The target is an RNA-binding protein from Gammaproteobacteria.

Target sequence: VIAFLADEFKVDSVNRIKPGIAEATRAVLRRVPDHVFVRSIDDPDVAVLVGLAREKGIVVTEMGGTLGQYRAVTIIKKVL

Starting nanobody, numbered sequentially along its chain: EVQLVESGGGLVQAGGSLRLFCAASGFTVSTYIMAWLRQAPGKRREWVALIFPGGTIVYAKSVKDRFTISRDNAKNTVSLQMNSLKPEDTAIYFCAKLDLDDDNLRFSWGQGTQVTVSS

The predicted pose of the binder on its target:
Amino acid sequence: VIAFLADEFKVDSVNRIKPGIAEATRAVLRRVPDHVFVRSIDDPDVAVLVGLAREKGIVVTEMGGTLGQYRAVTIIKKVL
Amino acid sequence: EVQLVESGGGLVQAGGSLRLFCAASGFTVSTYIMAWLRQAPGKRREWVALIFPGGTIVYAKSVKDRFTISRDNAKNTVSLQMNSLKPEDTAIYFCAKLDLDDDNLRFSWGQGTQVTVSS
């Protein structure tokens, strides 16, 4: 999953890819991520994450089984 | 002290409409994520709709396009307009305030209001 996302979205470091609902939620709260991915937009456990991302204008993409075991993954911005 | 009081529930025929109200005290509804949840007999409590401080709204799939969450910041209330009601919408409906602690998600909710949809 992480290698696929790094490849597909041209992410220069796997450390910018944060799997897990709790980790993704923290990233959205504390920083503006480039992208948020969820397995299912209808999963009640990601509803808060989805709403927070939308509040900040961050694109949320439904990936289905492509996320493997993860229900949510986010890509955080590059630190300069 | 945080208090949430739900009202507006009742008995309605399938296809009908109801509007639920949530009066909040002890906090300002516009600064928190506010939610409606429901619990049907013998089932776990499930979320129905969320409204975020900036006005973003998220609905559960089962109620999308039928239910509308809104808030009135002047009255410090949250409402749920429920249209095209189905018997499976029968539940106790709860208004909730979401507390986000860095790693934890907590709901504070009221006593609930009963909605019964007859076939």
């Amino acid at each position: 999953v992480i290698a696929f996302l790094a490849d597909e979205f041209k992410v220069d470091s796997v450390n910018r890819i944060k799997p897990g609902i709790a980790e993704a939620t923290r990233a959205v709260l504390r920083r503006v991520p480039d992208h948020v991915f969820v397995r299912s937009i209808d999963d009640p456990d990601v509803a808060v994450l989805v709403g927070l991302a939308r509040e900040k204008g961050i694109v949320v993409t439904e990936m289905g089984g492509t996320l493997g075991q993860y229900r949510a993954v986010t890509i955080i911005k590059k630190v300069l | 002290e945080v208090q949430l009081v739900e009202s507006g529930g009742g008995l309605v025929q399938a296809g009908g409409s109801l509007r639920l109200f949530c009066a909040a005290s002890g906090f300002t509804v516009s600064t928190y994520i506010m939610a409606w949840l429901r619990q049907a007999p013998g089932k776990r409590r499930e979320w129905v709709a969320l409204i975020f401080p900036g006005g973003t709204i998220v609905y559960a799939k089962s109620v999308k396009d039928r239910f509308t969450i809104s808030r009135d910041n002047a009255k410090n209330t949250v409402s749920l307009q429920m249209n095209s009601l189905k018997p499976e919408d029968t539940a106790i409906y709860f208004c909730a305030k979401l507390d986000l602690d860095d790693d934890n998600l907590r709901f504070s909710w009221g006593q609930g209001t009963q909605v019964t949809v007859s076939s």

Structures and outcomes here are computed rather than measured: each binding change reflects how a structure prediction model rates the variant's interface.

## Variant 1: L50P/D102G

What does L50P/D102G do to the starting nanobody?

Prediction: It ranks worse. Binder L50 in CDR2 originally rests against target A47 and V48, while D102 in CDR3 forms a salt bridge with target R30. The model cannot place the variant reliably, so either mutation could be responsible. The starting design remains the current lead.

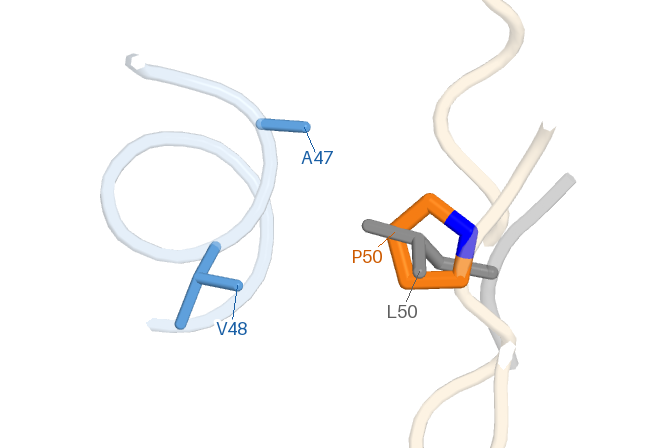
L50P beside target A47 and V48, with the old side chain gray, the new one orange and target residues blue. Throughout, dashed lines are the polar contacts of just the one model drawn; the text goes by what most predictions agree on, which may be fewer bonds.

## Variant 2: G55H/T56Y

How does CDR2 take the larger side chains of G55H/T56Y?

Prediction: Binding is less likely, by the model. In the current lead, G55 grazes target E55, while T56 hydrogen-bonds to it and touches target R54. The rings may crowd this spot, but there is no trustworthy pose to check.

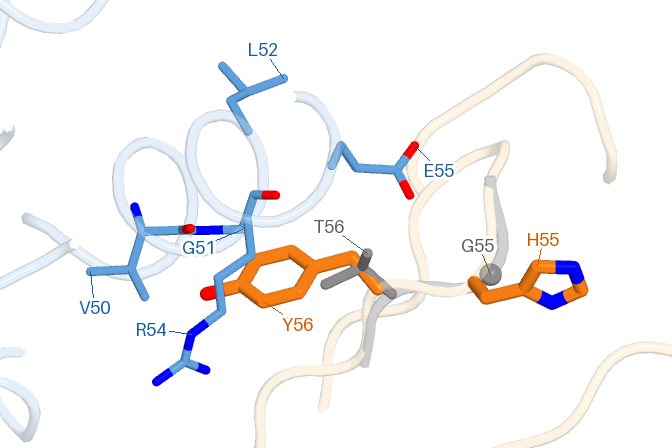
G55H/T56Y overlaid on the earlier pose, near target G51, R54 and E55.

## Variant 3: V58L/D103G

What happens with V58L/D103G?

Prediction: The pair ranks better and becomes the current lead. In CDR2, V58 only brushes the target, whereas the longer leucine settles against target A47 and V50, plausibly burying more nonpolar surface. CDR3 position 103 makes only faint contact before and after. Either mutation could account for the gain.

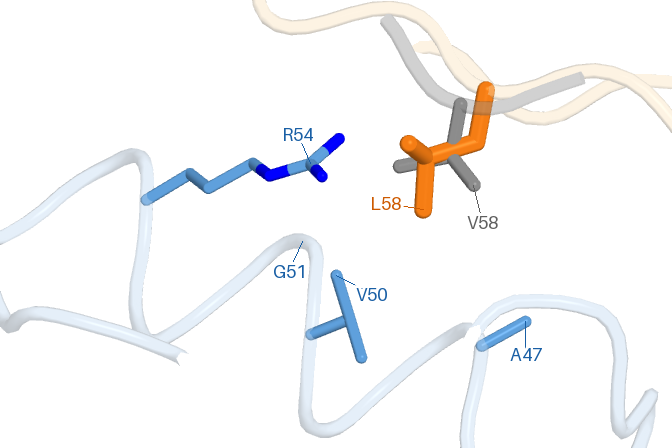
V58L among target A47, V50, G51 and R54.

## Variant 4: L100I/F107W

How does L100I/F107W in CDR3 fare?

Prediction: Predicted affinity is far higher, and both mutations carry forward. Binder F107 has no consistent contact, but the larger tryptophan reaches target V48, as binder L98 now does. At binder position 100, isoleucine keeps target T25 and releases L29.

Better cover for target V48 may outweigh the loss of binder W47's hydrogen bond to the target P44 backbone and binder D102's salt bridge to target R30.

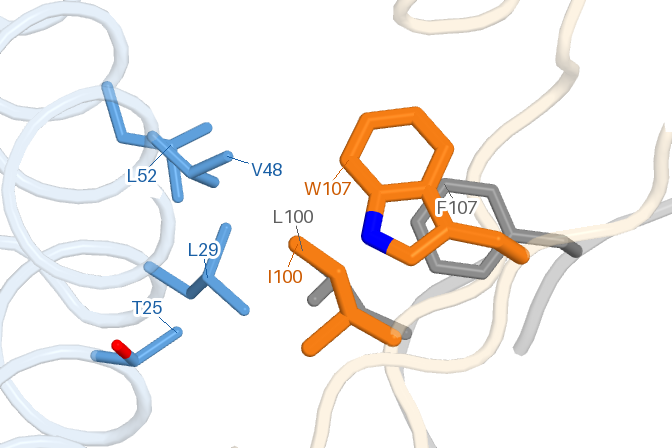
L100I/F107W with target T25, L29, V48 and L52.

## Variant 5: L58M/G103D

Where does L58M/G103D rank?

Prediction: It ranks worse than the current lead. Methionine shifts binder position 58 from target A47 and V50 to V50 and G51, and the restored aspartate forms salt bridges with target R26 and R30. Losses elsewhere may offset these: binder F52 leaves target V48, and binder D102 loses its backbone hydrogen bond to target R26.

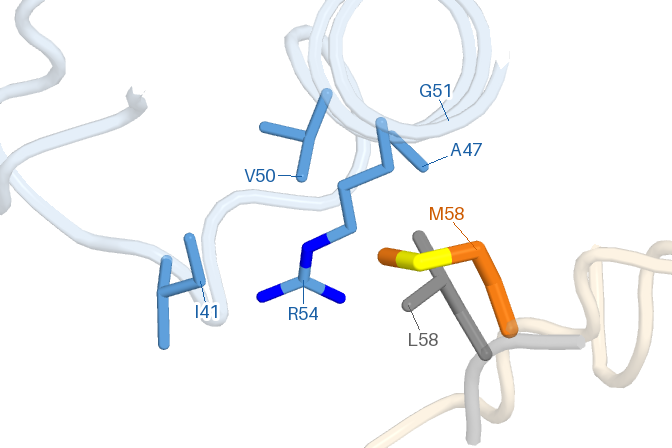
L58M near target A47, V50 and G51.

## Variant 6: T56N/L58P

What does T56N/L58P change in CDR2?

Prediction: The pair is predicted to be harmless, and the current lead stays. Binder N56 lacks threonine's hydrogen bonds to target E55, and P58 makes no lasting contact. CDR3 may compensate, as its L105 meets target T25 and its W107 touches target P44 and hydrogen-bonds to D45.

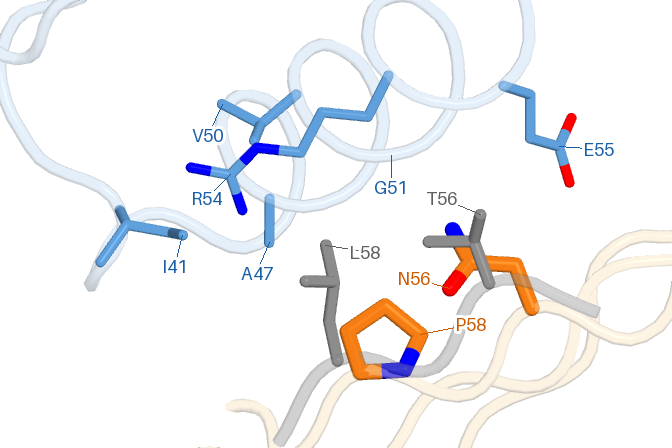
T56N/L58P with target A47, V50, G51 and E55.

## Variant 7: L50Y/T56S

How does L50Y/T56S compare?

Prediction: Predicted affinity is about the same, and neither mutation is kept. Binder Y50 preserves leucine's contacts with target A47 and V48 and adds a hydrogen bond to the target P44 backbone. Serine, which shares threonine's hydroxyl, still hydrogen-bonds to target E55.

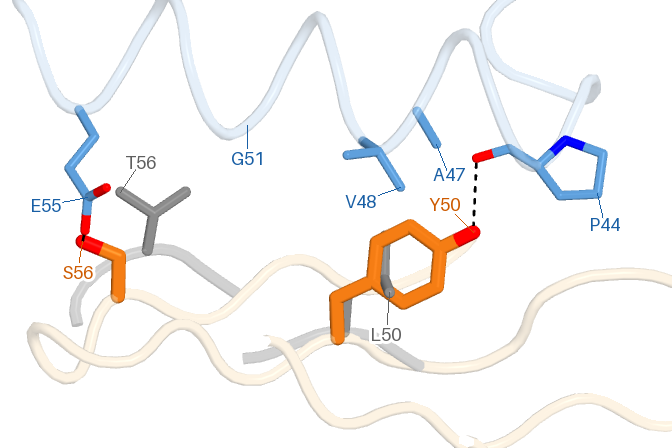
L50Y/T56S beside target P44, A47, V48 and E55.

## Variant 8: F52S/G103S

What follows from the serines of F52S/G103S?

Prediction: This variant is far less likely to bind, by the model. In CDR2, F52 spans target V48, G51, L52 and E55, while binder G103 hardly engages. No reliable pose emerges, but losing the ring is a reasonable suspect.

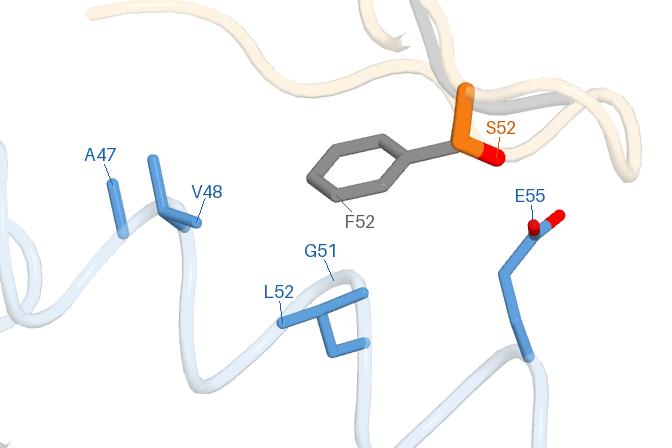
F52S overlaid on the earlier pose, with target V48, G51, L52 and E55.

## Variant 9: L58M/L105W

What if leucines give way in L58M/L105W?

Prediction: The pair is predicted to destabilize the complex. Binder M58 keeps target A47 and V50 and adds G51. In CDR3, L105 lies against target D45 and V48, but tryptophan retains only V48. Binder D102 also regains its salt bridge to target R30, so the contacts do not clearly explain the decline.

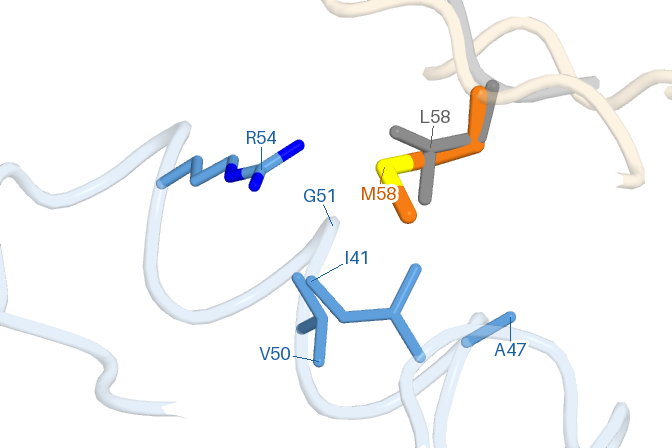
L58M facing target A47, V50 and G51.

## Variant 10: I33V/L98V

How do the shorter side chains of I33V/L98V perform?

Prediction: They are predicted to stabilize the complex and join the current lead. Position 33 in CDR1 eases away from target L52, and position 98 in CDR3 from target V48. Binder W47 gains target I41, and binder W107 gains target P44 and a hydrogen bond to D45, though binder L58 loses target A47. The trimming may let the nanobody seat differently.

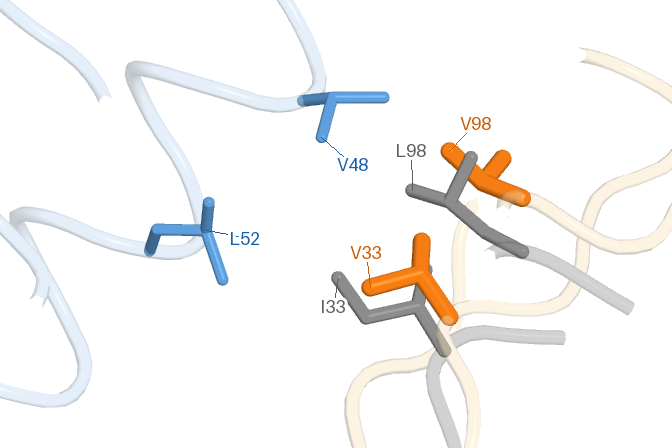
I33V/L98V next to target V48 and L52.

## Variant 11: F52N/I100F

What happens when F52N/I100F removes a ring from CDR2 and adds one to CDR3?

Prediction: Predicted affinity is lower. Binder N52 hydrogen-bonds to target E55 and the G51 backbone but gives up V48 and L52. Binder F100 covers those, plus target T25 and L29, where isoleucine made little contact. However, binder G55 and T56 lose their hydrogen bonds to target E55, suggesting that CDR2 sits less well.

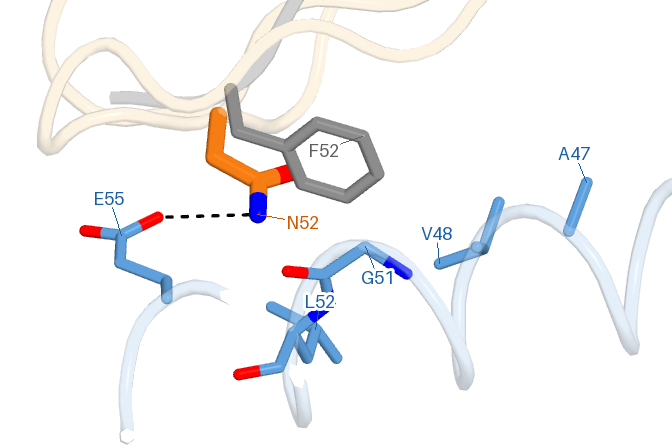
F52N with target V48, G51, L52 and E55.

## Variant 12: G103D/L105K

What do the charges of G103D/L105K do in CDR3?

Prediction: They are predicted to be harmful. Unlike glycine, binder D103 forms a salt bridge with target R26. Binder K105 keeps leucine's contacts and hydrogen-bonds to target T25. As in variant 5, binder D102 loses its backbone hydrogen bond to target R26, so the loop may prefer glycine's flexibility.

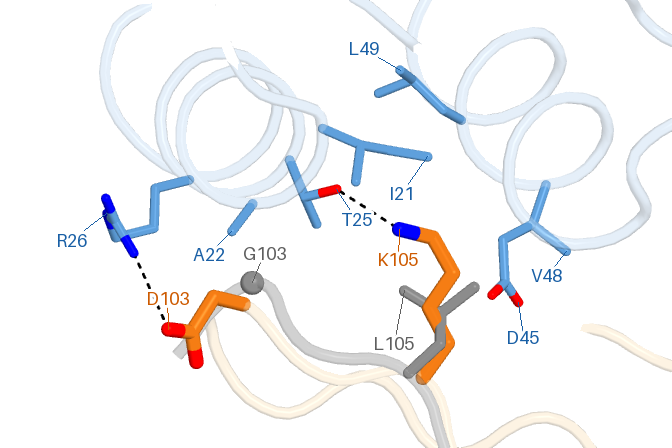
G103D/L105K near target T25, R26, D45 and V48.

## Variant 13: T56N/G103L

Which way does T56N/G103L move the ranking?

Prediction: It ranks worse. Binder N56 still hydrogen-bonds to target E55, but the backbone bonds from binder positions 55 and 56 disappear, and binder L58 leaves target V50. Binder L103, like glycine, only skims target A22 and R26, apparently offering little in return.

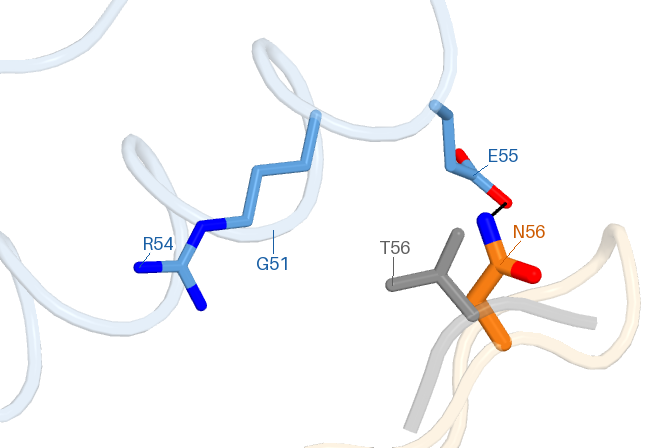
T56N beside target G51, R54 and E55.

## Variant 14: G54R/G103L

What comes of replacing glycines with G54R/G103L?

Prediction: The model makes binding less likely. In CDR2, arginine keeps glycine's backbone hydrogen bond to target E55 and also leans on that residue, while binder L103 now presses against target A22 and R26. Binder D102 loses its backbone bond to target R26, a possible cost despite the added packing.

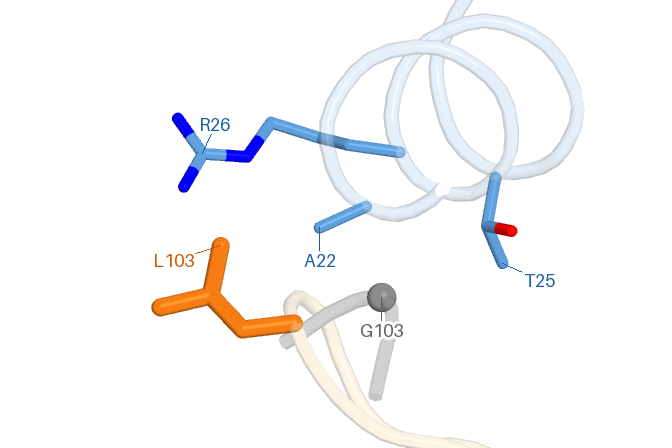
G103L with target A22, T25 and R26.

## Variant 15: T56Y/W107F

How does the aromatic pair T56Y/W107F fare?

Prediction: Predicted affinity is far lower. Binder Y56 gains a hydrogen bond to target R54 but loses threonine's side-chain bond to target E55. Binder F107 holds none of tryptophan's contacts with target P44, D45 and V48, and binder W47 lets go of target I41. Alongside variant 4, this suggests that W107 matters, though neither isolates it.

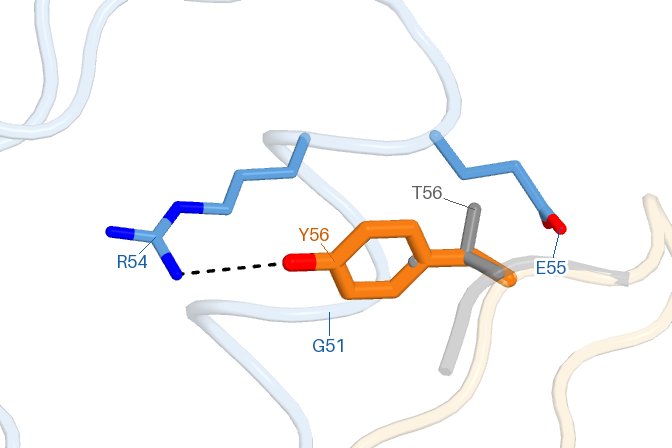
T56Y among target G51, R54 and E55.

## Variant 16: F52D/L105Q

What is the effect of the polar pair F52D/L105Q?

Prediction: It is predicted to destabilize the complex severely. Binder F52 and L105 both cover target V48 in the current lead. Neither replacement keeps a stable contact, and the nanobody adopts another pose. A carboxylate probably suits the nonpolar patch around target V48 and L52 poorly.

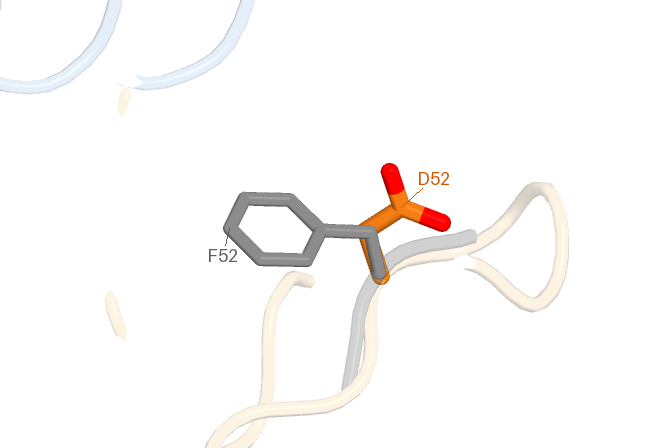
F52D with the old binder overlaid on the new pose and no target residue close enough to draw.

## Variant 17: D102Q/G103L

Where does D102Q/G103L land?

Prediction: It ranks worse. Binder Q102 preserves the backbone hydrogen bond to target R26, and binder L103 remains peripheral. These local contacts explain little, although over in CDR2, T56 loses its side-chain hydrogen bond to target E55.

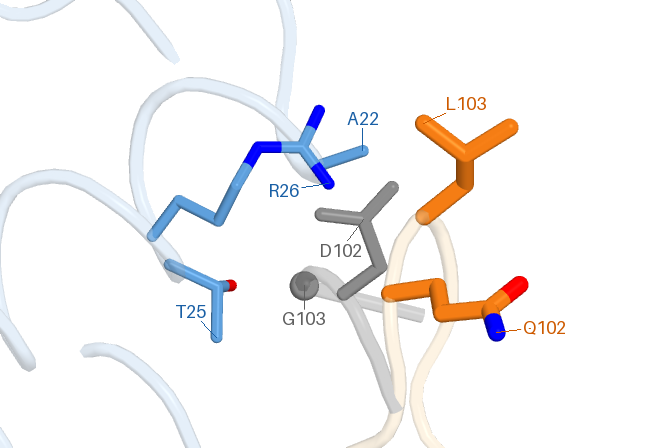
D102Q/G103L near target A22, T25 and R26.

## Variant 18: G55S/L105N

What does G55S/L105N do?

Prediction: Predicted affinity is essentially unchanged, so the current lead stands. Binder S55 keeps the backbone hydrogen bond to target E55. Binder N105 trades leucine's packing against target D45 and V48 for a hydrogen bond to D45, perhaps an even exchange.

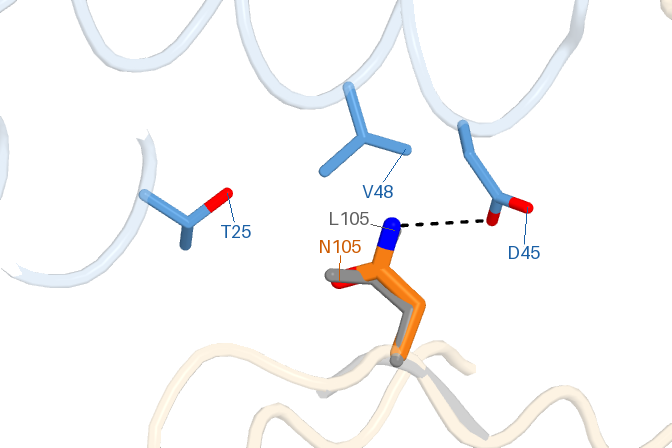
L105N beside target T25, D45 and V48.

## What this target wants

The best design carries I33V/V58L/L98V/L100I/D103G/F107W. It ranks far better than the start, and the model is confident in its interface.

Final sequence: EVQLVESGGGLVQAGGSLRLFCAASGFTVSTYVMAWLRQAPGKRREWVALIFPGGTILYAKSVKDRFTISRDNAKNTVSLQMNSLKPEDTAIYFCAKVDIDDGNLRWSWGQGTQVTVSS

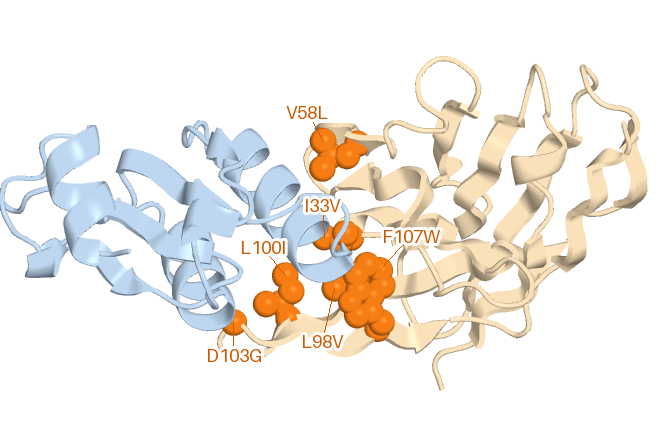
The final complex, with the target pale blue, the binder pale orange and the side chains that differ from the start as orange spheres.

The predictions favor nonpolar cover for the target helix bearing A47, V48, G51 and L52, with hydrogen bonds to D45 and E55 at either end. Because mutations come in pairs, individual preferences are inferences. The strongest cases are for binder F52 across that helix and binder W107 reaching target P44, D45 and V48. Binder L50, L58 and L105 add packing, while framework W47 holds the target's I41 to A47 stretch.

Near target E55, the model favors hydrogen bonds from the backbone of binder positions 54 to 56, plus a small hydroxyl side chain at 56. It also favors glycine at binder position 103, where every variant that replaces it ranks worse, even with new salt bridges. There is some latitude, since binder Y50, S55, P58 and N105 each appear in a neutral variant.

The changes to avoid in the binder, by these predictions, are polar replacements for F52, tyrosine at 56, methionine at 58, a side chain at 103 and a return to phenylalanine at 107.